Client: The target is an HTH arsR-type domain-containing protein from Actinomycetes: MSVFPAIADPVRRRILLLLRGRPLPAGEVAAQFGISRPAVSRHLRVLREAGLVEVDADSSDGRERTYRLRLEALGEVDSWLRELRGPARAAELLAGAALDTEVRRARREREHAASGGSVDRTERKGTA

The starting antibody Fv is: VH: EVQLQESGAELMKPGASVKISCKATGYTFTKFWMEWIKQRPGHSLEWIGEIYPGSGQTYYNEKVKGKVTFTADASSNTAYMQLSSLTSEDSAVYYCARFDEDNSYWGQGTTLTVSS VL: DIELTQSPATLSVTPGDSVSLSCRASQSIYNDLHWYQQKSHESPRLLIKYATTLQSGIPSRFSGSGSGTDFTLSINSVETEDFGVYFCQQDDSYPYTFGGGTKLDIK

Predicted starting complex, target first:
């Protein structure tokens, strides 16, 4: 399962934040959020299938399994965000700034020529 | 070793109240949910509800609304179920249990008889 | 409430027979179905967790299968200690519910 559907749910994001502190059994997750145990079990299943949590085999308190966070699975999200913000965005912003400079220069040249011959007073409406 | 020890059999009259106890040993009492289950003679098991002793949070089967109250005492590792306004329909064996993802642990059962 | 329907209600067999017990849920409960054995005057005993996972200490002649709505408990070569009542139980949704049970009797 892809990580993106798994983290789209705000409850699942909150569960991941809770697991940052320490591995927890499903029952304790339910108790700390004040949500039902069936709902937590379904959320943990989705997170485990996405690779975001794993069962901690070394649990010792009454032999109940615990769930621990797997941050490695978030690498896909980091990579995707980097694609949106990184070199392509920087290159796009630089290209846009250069274009703006050319548009302003061309407009100034048309306005200079227009004031030398005639005046066109078309005022622009609205906002930016 | 996880063990759940329930209080002894009860003989009660209609209209009374009773409190059944479940003493837990072998694990951290406040870190696990405790279940309560009813079994009438010749019937299947009926889940009454559960309590988290660490916070006192409870969930009840809607069918027992107003009949049952769960409490827990962390200092004695004991969970309690109180039944009020007893009728003959409350005559049953009552179990406490711990339902984990991997295991379940059951008390020995408390027989409640409500008789005129 | 999720209804669990068990069939048959009673099954009379001779030791050595192989049997299958059915549990059907009124809606999908994924694999959140567990099997218990209860002998006379005893607490229920967990046999199978999550439809298929055999519990420690349970003989390998017990097995579970199914998912969604249809589940089966199988006993290969029934032994005399296997007689009793078998319940299925779901914890997919509140309230947790049990099936009506299948009584396994000696013929």
């Amino acid at each position: 399962m892809s990580v993106f559907p798994a983290i789209a749910d705000p409850v699942r994001r909150r569960i991941l934040l809770l697991l940052r502190g320490r591995p927890l059994p499903a029952g304790e997750v339910a108790a700390q959020f004040g949500i039902s145990r069936p709902a937590v079990s379904r959320h943990l299943r989705v997170l485990r299938e996405a690779g975001l949590v794993e069962v901690d085999a070394d649990s010792s308190d009454g032999r109940e399994r615990t769930y621990r966070l797997r941050l490695e699975a978030l690498g896909e999200v980091d990579s995707w965000l980097r694609e949106l913000r990184g070199p392509a965005r920087a290159a796009e912003l630089l290209a846009g700034a250069a274009l703006d400079t050319e548009v302003r220069r061309a407009r100034r040249e048309r306005e200079h020529a227009a004031s030398g011959g005639s005046v066109d007073r078309t005022e622009r409406k609205g906002t930016a | 070793e996880v063990q759940l020890q329930e209080s002894g059999a009860e003989l009660m009259k209609p209209g009374a109240s009773v409190k059944i106890s479940c003493k837990a040993t072998g694990y951290t009492f406040t870190k696990f949910w405790m279940e309560w289950i009813k079994q009438r003679p010749g019937h299947s098991l009926e889940w009454i509800g559960e309590i988290y002793p660490g916070s006192g949070q409870t969930y009840y089967n809607e069918k027992v609304k107003g009949k049952v109250t769960f409490t827990a005492d962390a200092s004695s590792n004991t969970a309690y179920m109180q039944l009020s306004s007893l009728t003959s329909e409350d005559s049953a064996v009552y179990y406490c249990a711990r339902f984990d993802e991997d295991n379940s642990y059951w008390g020995q059962g408390t027989t409640l008889t409500v008789s005129s | 409430d999720i209804e669990l329907t068990q069939s048959p209600a009673t099954l009379s067999v001779t030791p050595g027979d192989s049997v299958s017990l059915s549990c059907r849920a009124s809606q999908s409960i994924y694999n959140d179905l567990h099997w218990y054995q209860q002998k006379s005057h005893e607490s229920p005993r967990l046999l199978i967790k999550y439809a298929t996972t055999l519990q420690s200490g349970i003989p390998s002649r017990f097995s579970g299968s199914g998912s969604g709505t249809d589940f089966t408990l199988s006993i290969n070569s029934v032994e005399t200690e296997d007689f009793g009542v078998y319940f299925c139980q779901q914890d997919d949704s509140y309230p947790y519910t049990f099936g009506g049970g299948t009584k396994l009797d000696i013929k």

Consultant: Every structure and binding outcome here comes from prediction, not measurement.

Client: The first variant is H:Phe32Asn + L:Asn31Trp + L:Asp92Tyr, with heavy (H:) and light (L:) chains numbered sequentially and target residues unprefixed. H:Phe32 rests on Glu64, L:Asn31 grazes Arg45, and the L:Asp92 backbone hydrogen-bonds to Arg42. Good or bad for binding?

Consultant: Predicted to be bad, so the starting design remains our template, the best so far. L:Tyr92 keeps the backbone bond and leans on Arg42, but L:Trp31 only skims Arg45 and Glu49, and H:Asn32 hardly reaches Glu64. Losing the ring there may contribute.

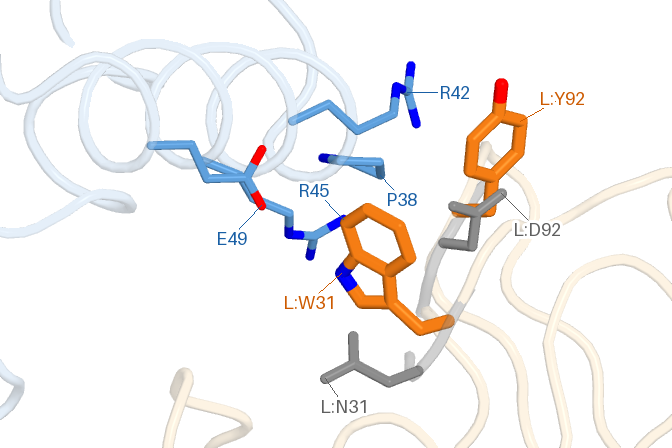
L:Asp92Tyr and L:Asn31Trp, old side chains gray and new ones orange, with target Pro38, Arg42, Arg45 and Glu49 in blue. Throughout, dashed lines are the polar contacts of just the one model drawn; some don't hold up in repeat predictions, and the text doesn't count them.

Client: How does H:Asp100Lys + L:Asp32Glu affect the bound state? H:Asp100, in CDR-H3, lies against the similarly charged Glu64, and L:Asp32 forms a salt bridge with Arg45.

Consultant: The modelled bound state is greatly destabilised. H:Lys100 meets Arg37 and Ser41 instead of pairing with Glu64, and L:Glu32 loses the salt bridge. Hydrogen bonds from CDR-H3 to Gly62, Arg37 and Tyr67 also vanish, suggesting a disturbed loop.

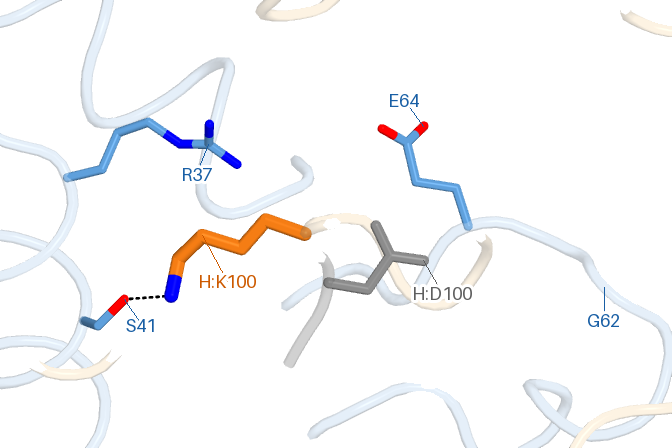
H:Asp100Lys with target Arg37, Ser41, Gly62 and Glu64.

Client: Characterise the effect of H:Phe32His + L:Tyr30Asp. The CDR-H1 phenylalanine sits against Glu64, while the CDR-L1 tyrosine just brushes Arg45.

Consultant: Very favourable: predicted binding improves greatly, and this becomes the template. L:Asp30 forms a salt bridge with Arg45, and H:His32 stays against Glu64. Elsewhere, H:Glu101 gains contact with Ala26 and L:Tyr96 eases off Pro38. The new charge pair is a plausible cause, and a polar ring may suit Glu64, but neither mutation is tested alone.

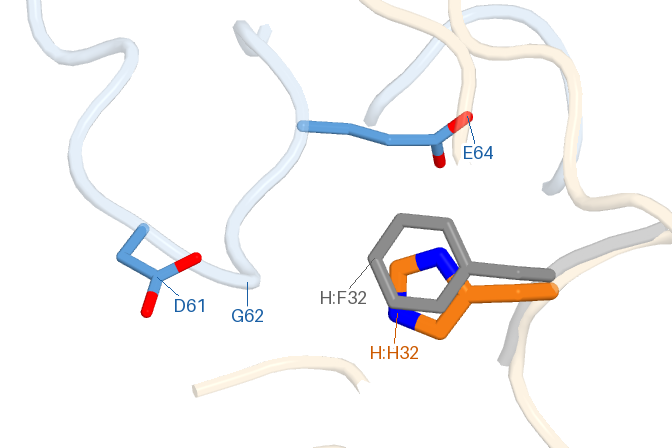
H:Phe32His with target Asp61, Gly62 and Glu64.

Client: Next is H:Arg98Glu + H:Asp100Glu + H:Tyr105Asn, all in CDR-H3. The arginine bonds to the Gly62 backbone, the aspartate adjoins Glu64, and the tyrosine grazes Asp61 and Gly62. True or false: binding changes very little.

Consultant: False; predicted binding deteriorates sharply against the template. No reliable pose emerges, so contacts cannot explain it. Extra negative charge near Asp61 and Glu64 may be repelled.

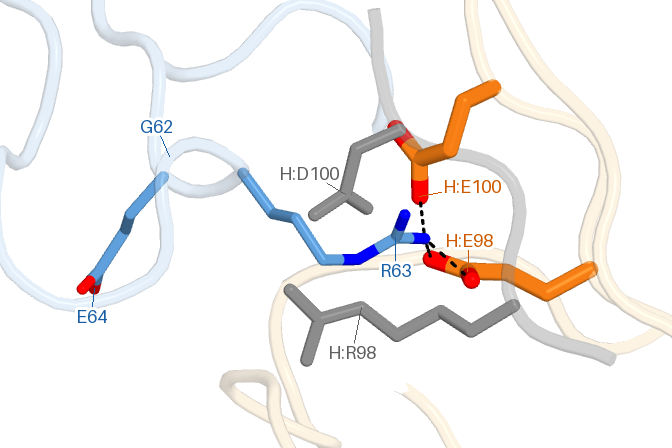
H:Asp100Glu and H:Arg98Glu with target Gly62, Arg63 and Glu64.

Client: Good or bad for binding: H:Asp100Asn + L:Asp92Thr? The first aspartate touches Glu64, and the second holds Arg42 through its own backbone.

Consultant: Neither, by prediction, so the template stays. H:Asn100 still touches Glu64, and L:Thr92 keeps the backbone bond, which needs no particular side chain. Removing the charge beside Glu64 brings no evident gain in this pairing.

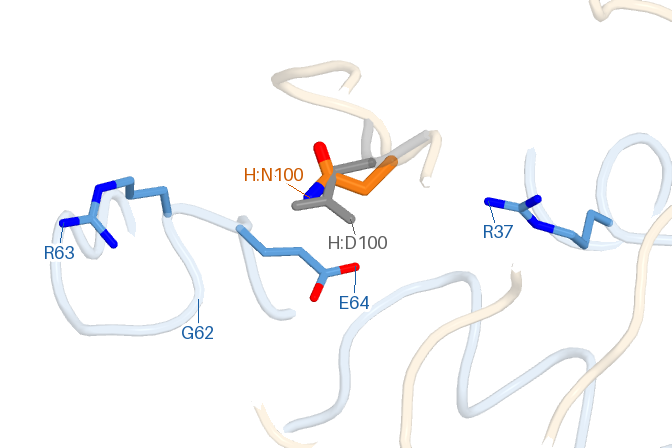
H:Asp100Asn with target Arg37, Gly62, Arg63 and Glu64.

Client: H:Asp100Ser + L:Asp91Ile replaces that same neighbour of Glu64 and a CDR-L3 residue that skims Pro38. What happens to the bound state?

Consultant: It is computed to be essentially unaltered, and neither mutation is kept. H:Ser100 lightly contacts Arg37, Arg63 and Glu64, while L:Ile91 still skims Pro38. The salt bridge from H:Lys31 to Glu28 goes without obvious cost. Small polar residues seem acceptable at H:100.

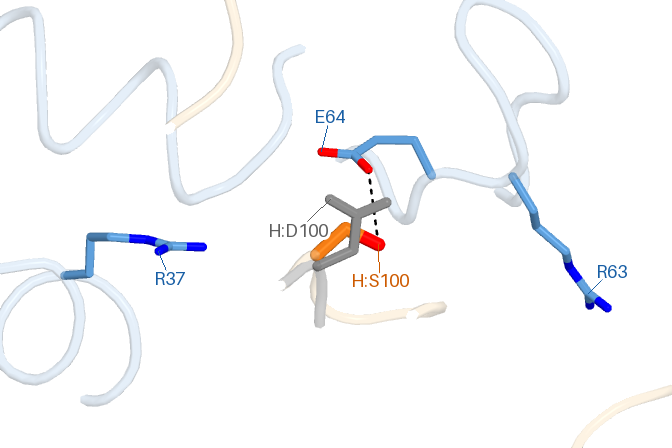
H:Asp100Ser with target Arg37, Arg63 and Glu64.

Client: Characterise H:Phe99Met + L:Asp32Ala + L:Asp91Asn. The H:Phe99 backbone bonds to Arg37, L:Asp32 pairs with Arg45, and L:Asp91 is at the edge of Pro38.

Consultant: Favourable: predicted binding improves, and all three enter the template. H:Met99 keeps the backbone bond, L:Asn91 stays marginal, and L:Ala32 gives up the salt bridge. Elsewhere, H:Gln57 reaches Gly34 and H:Asp102 bonds to the Arg65 backbone, while some contacts with Gly62 and Glu64 fade. That does not clearly explain the gain. Perhaps L:Asp30 is enough for Arg45, and thinning the nearby acids eases repulsion among them.

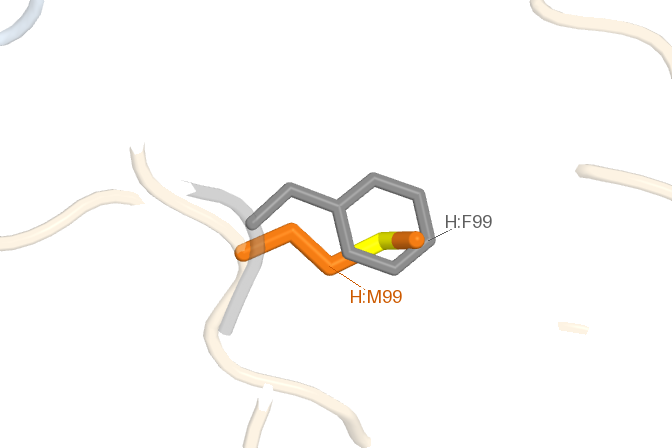
H:Phe99Met, with no target residue near enough to draw.

Client: Now H:Tyr59Phe + H:Asp102Tyr + L:Asp92Asn. H:Tyr59 hydrogen-bonds to the backbone of Ile35 and Ser36. H:Asp102 bonds to Ser59 and grips Arg65 by salt bridge and hydrogen bond, and L:Asp92 bonds to Arg42. True or false: binding hardly changes.

Consultant: False; it is expected to deteriorate. L:Asn92 keeps its bond, but H:Phe59 merely rests on Ser36 and H:Tyr102 on Arg65. Losing the hydroxyl and carboxylate interactions probably outweighs new bonds from CDR-H1 to Asp61.

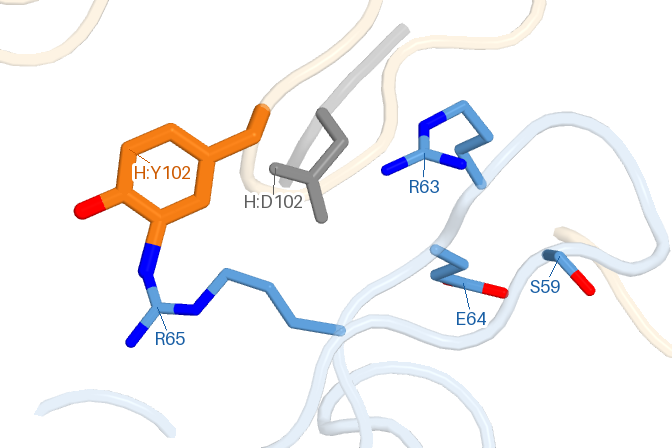
H:Asp102Tyr with target Ser59, Arg63, Glu64 and Arg65.

Client: Is H:Tyr59Trp + H:Asp100Leu good or bad? It replaces the CDR-H2 tyrosine bonded to Ile35 and Ser36, and the aspartate beside Glu64.

Consultant: Very bad for predicted binding. H:Trp59 lies on Ile35 and Ser36 without hydrogen bonds, and H:Leu100 finds no lasting contact. The pose shifts, and H:Glu101 lets go of Arg65 and Tyr67. The bulkier ring, the hydrophobic leucine in polar surroundings, or both could be responsible.

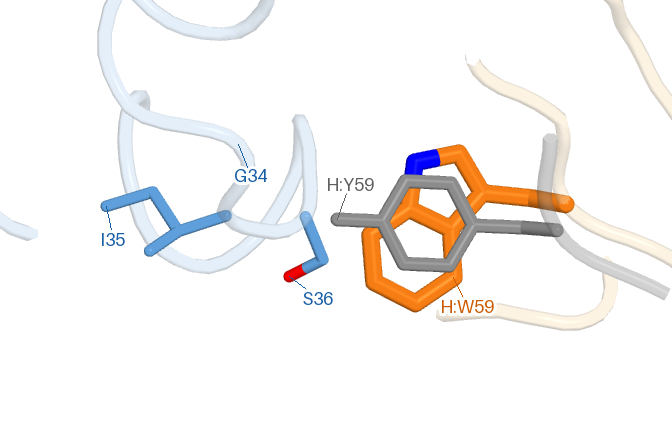
H:Tyr59Trp with target Gly34, Ile35 and Ser36.

Client: H:Tyr52Gln + L:Tyr94Ile changes two tyrosines. H:Tyr52 covers Ala31, while L:Tyr94 lies against Ser36 and Pro38 and bonds to the Arg37 backbone. How does the bound state fare?

Consultant: It is strongly destabilised in the prediction, with no trustworthy pose from which to read contacts. I infer that at least one of these rings helps seat the antibody.

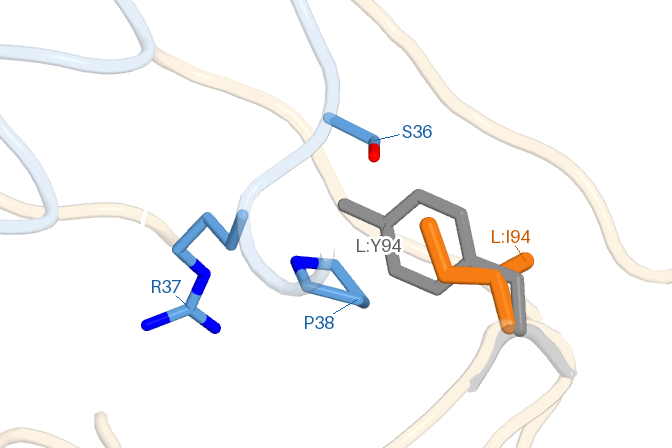
L:Tyr94Ile, overlaid on the template's pose, with target Ser36, Arg37 and Pro38.

Client: Characterise H:Asp100Val + L:Tyr50Ser + L:Tyr96Ala. The aspartate adjoins Glu64, L:Tyr50 grazes Arg65, and L:Tyr96 brushes Arg37 and Pro38.

Consultant: Highly unfavourable: predicted binding suffers badly, and the antibody cannot be placed with confidence. Despite their light contacts, the tyrosines may support the binding loops, though the valine could equally be at fault.

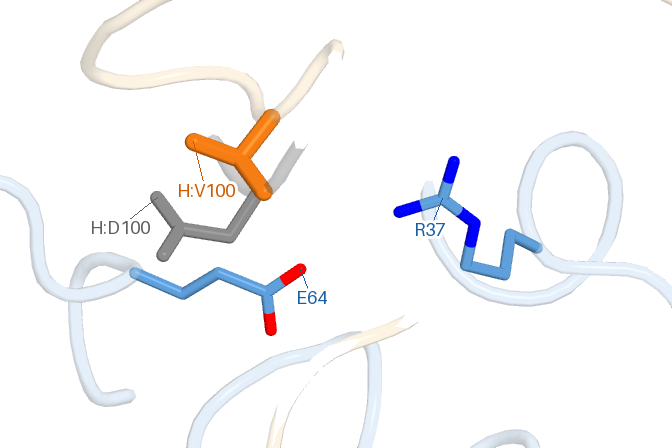
H:Asp100Val with target Arg37 and Glu64.

Client: Take H:Lys31Phe + L:Tyr94Ile. The lysine pairs with Glu28 near the similarly charged Arg22, and the tyrosine spans Ser36 to Pro38. True or false: binding stays much like the template's.

Consultant: False; modelled binding falls steeply. H:Phe31 scarcely reaches Glu28, and L:Ile94 retains only Pro38, having no hydroxyl for the Arg37 backbone. Both variants containing L:Tyr94Ile fare very poorly, and the Glu28 bridge looked dispensable earlier, which points to the tyrosine without proving it.

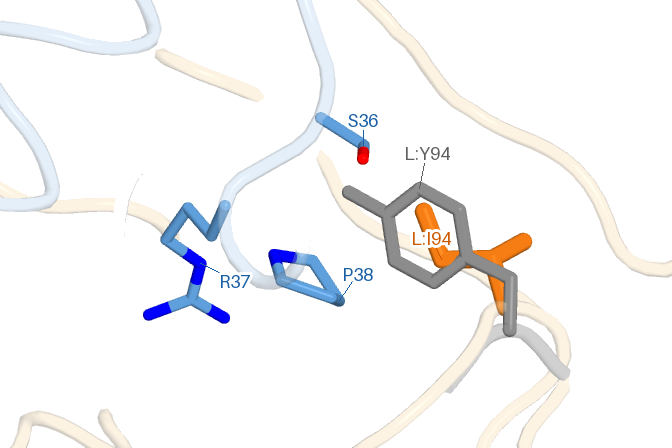
L:Tyr94Ile with target Ser36, Arg37 and Pro38.

Client: Good or bad: H:Trp33Ser + H:Gln57Asn + L:Asp92Ile? H:Trp33 lies across Gly27, Ala31 and Arg37 and bonds to the Gly27 backbone. H:Gln57 touches Gly34, and L:Asp92 bonds to Arg42.

Consultant: Predicted to be very bad, with no dependable pose. Serine cannot cover the surface that tryptophan does, which seems the likeliest cause among the three.

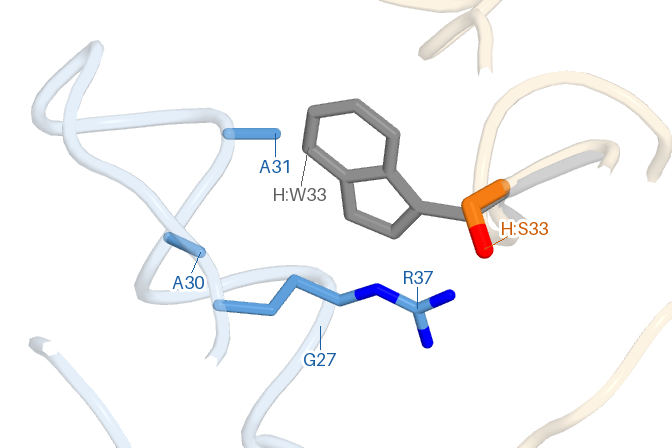
H:Trp33Ser, overlaid on the template's pose, with target Gly27, Ala30, Ala31 and Arg37.

Client: What is the impact of H:His32Phe + L:Ser93Asp on the bound state? The histidine now only skims Glu64, and the serine grazes Pro38 and Arg42.

Consultant: The computed bound state is destabilised. H:Phe32 settles against Glu64, L:Asp93 makes no salt bridge with Arg42, and H:Gln57 leaves Gly34. A nonpolar ring may suit Glu64 less well, or another acid beside L:Asp92 may be costly.

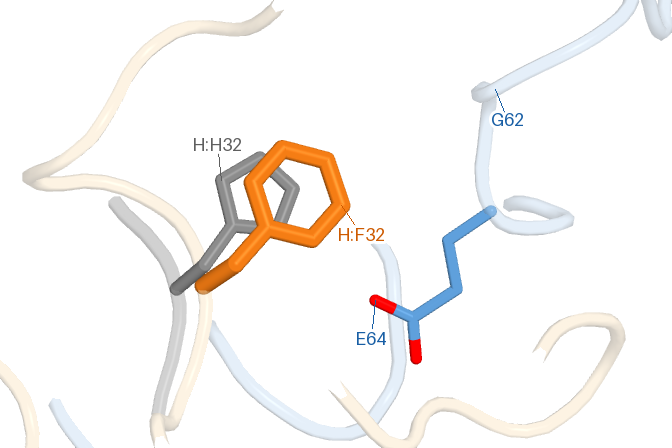
H:His32Phe with target Gly62 and Glu64.

Client: Characterise H:Trp33Phe + H:Gln57Tyr + H:Glu101Asp. The tryptophan covers Gly27, Ala31 and Arg37, and the glutamine meets Gly34. The glutamate lies against Ala26, Arg65 and Tyr67, hydrogen-bonding to the last.

Consultant: Strongly unfavourable for predicted binding, and the pose is too uncertain to interpret. Phenylalanine lacks tryptophan's hydrogen-bond donor, aspartate may fall short of Tyr67, and tyrosine may crowd Gly34.

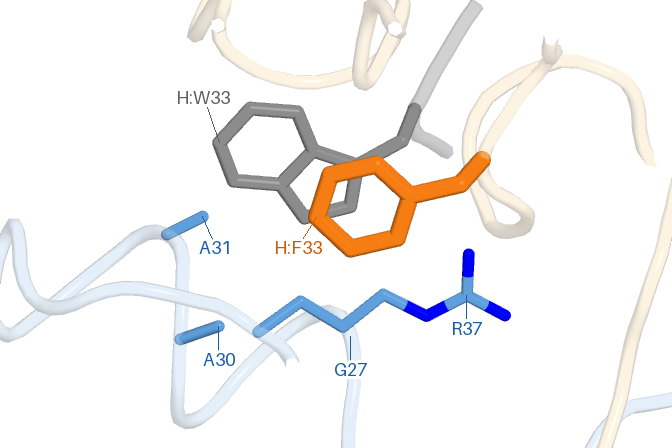
H:Trp33Phe with target Gly27, Ala30, Ala31 and Arg37.

Client: Consider H:Tyr59Phe + H:Asp102Leu + L:Tyr50Phe. H:Tyr59 bonds to Ile35 and Ser36, H:Asp102 holds Ser59 and Arg65, and L:Tyr50 brushes Arg65. True or false: binding changes little.

Consultant: False; predicted binding weakens. H:Phe59 still rests on Ile35 and Ser36, and H:Leu102 on Arg65, but their polar bonds are gone, and L:Phe50 has no stable contact. As with the earlier changes at H:59 and H:102, nonpolar contact seems a poor substitute.

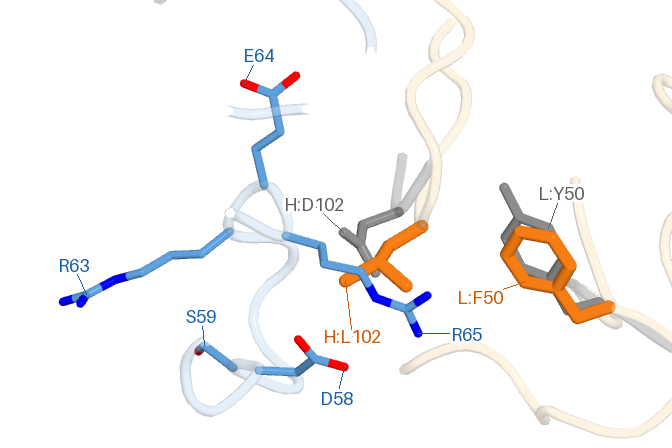
H:Asp102Leu and L:Tyr50Phe with target Asp58, Ser59, Arg63, Glu64 and Arg65.

Client: Which design comes out best?

Consultant: The one carrying H:Phe32His + H:Phe99Met + L:Tyr30Asp + L:Asp32Ala + L:Asp91Asn. Its interface is confidently modelled, and it is predicted to bind far better than the start: VH: EVQLQESGAELMKPGASVKISCKATGYTFTKHWMEWIKQRPGHSLEWIGEIYPGSGQTYYNEKVKGKVTFTADASSNTAYMQLSSLTSEDSAVYYCARMDEDNSYWGQGTTLTVSS VL: DIELTQSPATLSVTPGDSVSLSCRASQSIDNALHWYQQKSHESPRLLIKYATTLQSGIPSRFSGSGSGTDFTLSINSVETEDFGVYFCQQNDSYPYTFGGGTKLDIK

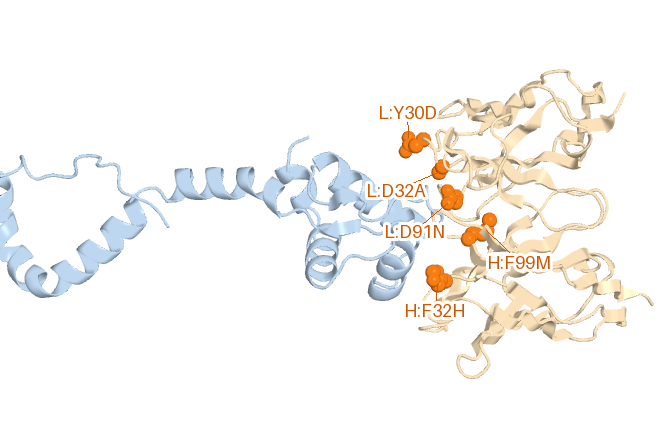
The final complex, target pale blue and binder pale orange, with side chains that differ from the start as orange spheres.

Client: What does this target want from a binder?

Consultant: The predictions favour well-placed acids facing its arginines: H:Glu35 and H:Glu50, never varied here, at Arg37, H:Asp102 at Arg65, and L:Asp30 at Arg45. They also favour aromatics that hydrogen-bond to the target's backbone: H:Trp33 on the helix at Gly27, H:Tyr59 on the loop at Ile35 and Ser36, and L:Tyr94 at Arg37. H:Tyr52 covers Ala31, and H:Glu101 reaches Tyr67. Around these, the preferred design has histidine at H:32, methionine at H:99, and neutral residues at L:32 and L:91.

Because the mutations come in groups, lessons about single positions remain inferences. Still, the predictions argue against shrinking those aromatics, trading polar bonds for hydrophobic contact, adding negative charge near Asp61 and Glu64, or putting a long or hydrophobic side chain at H:100, where small polar ones are tolerated.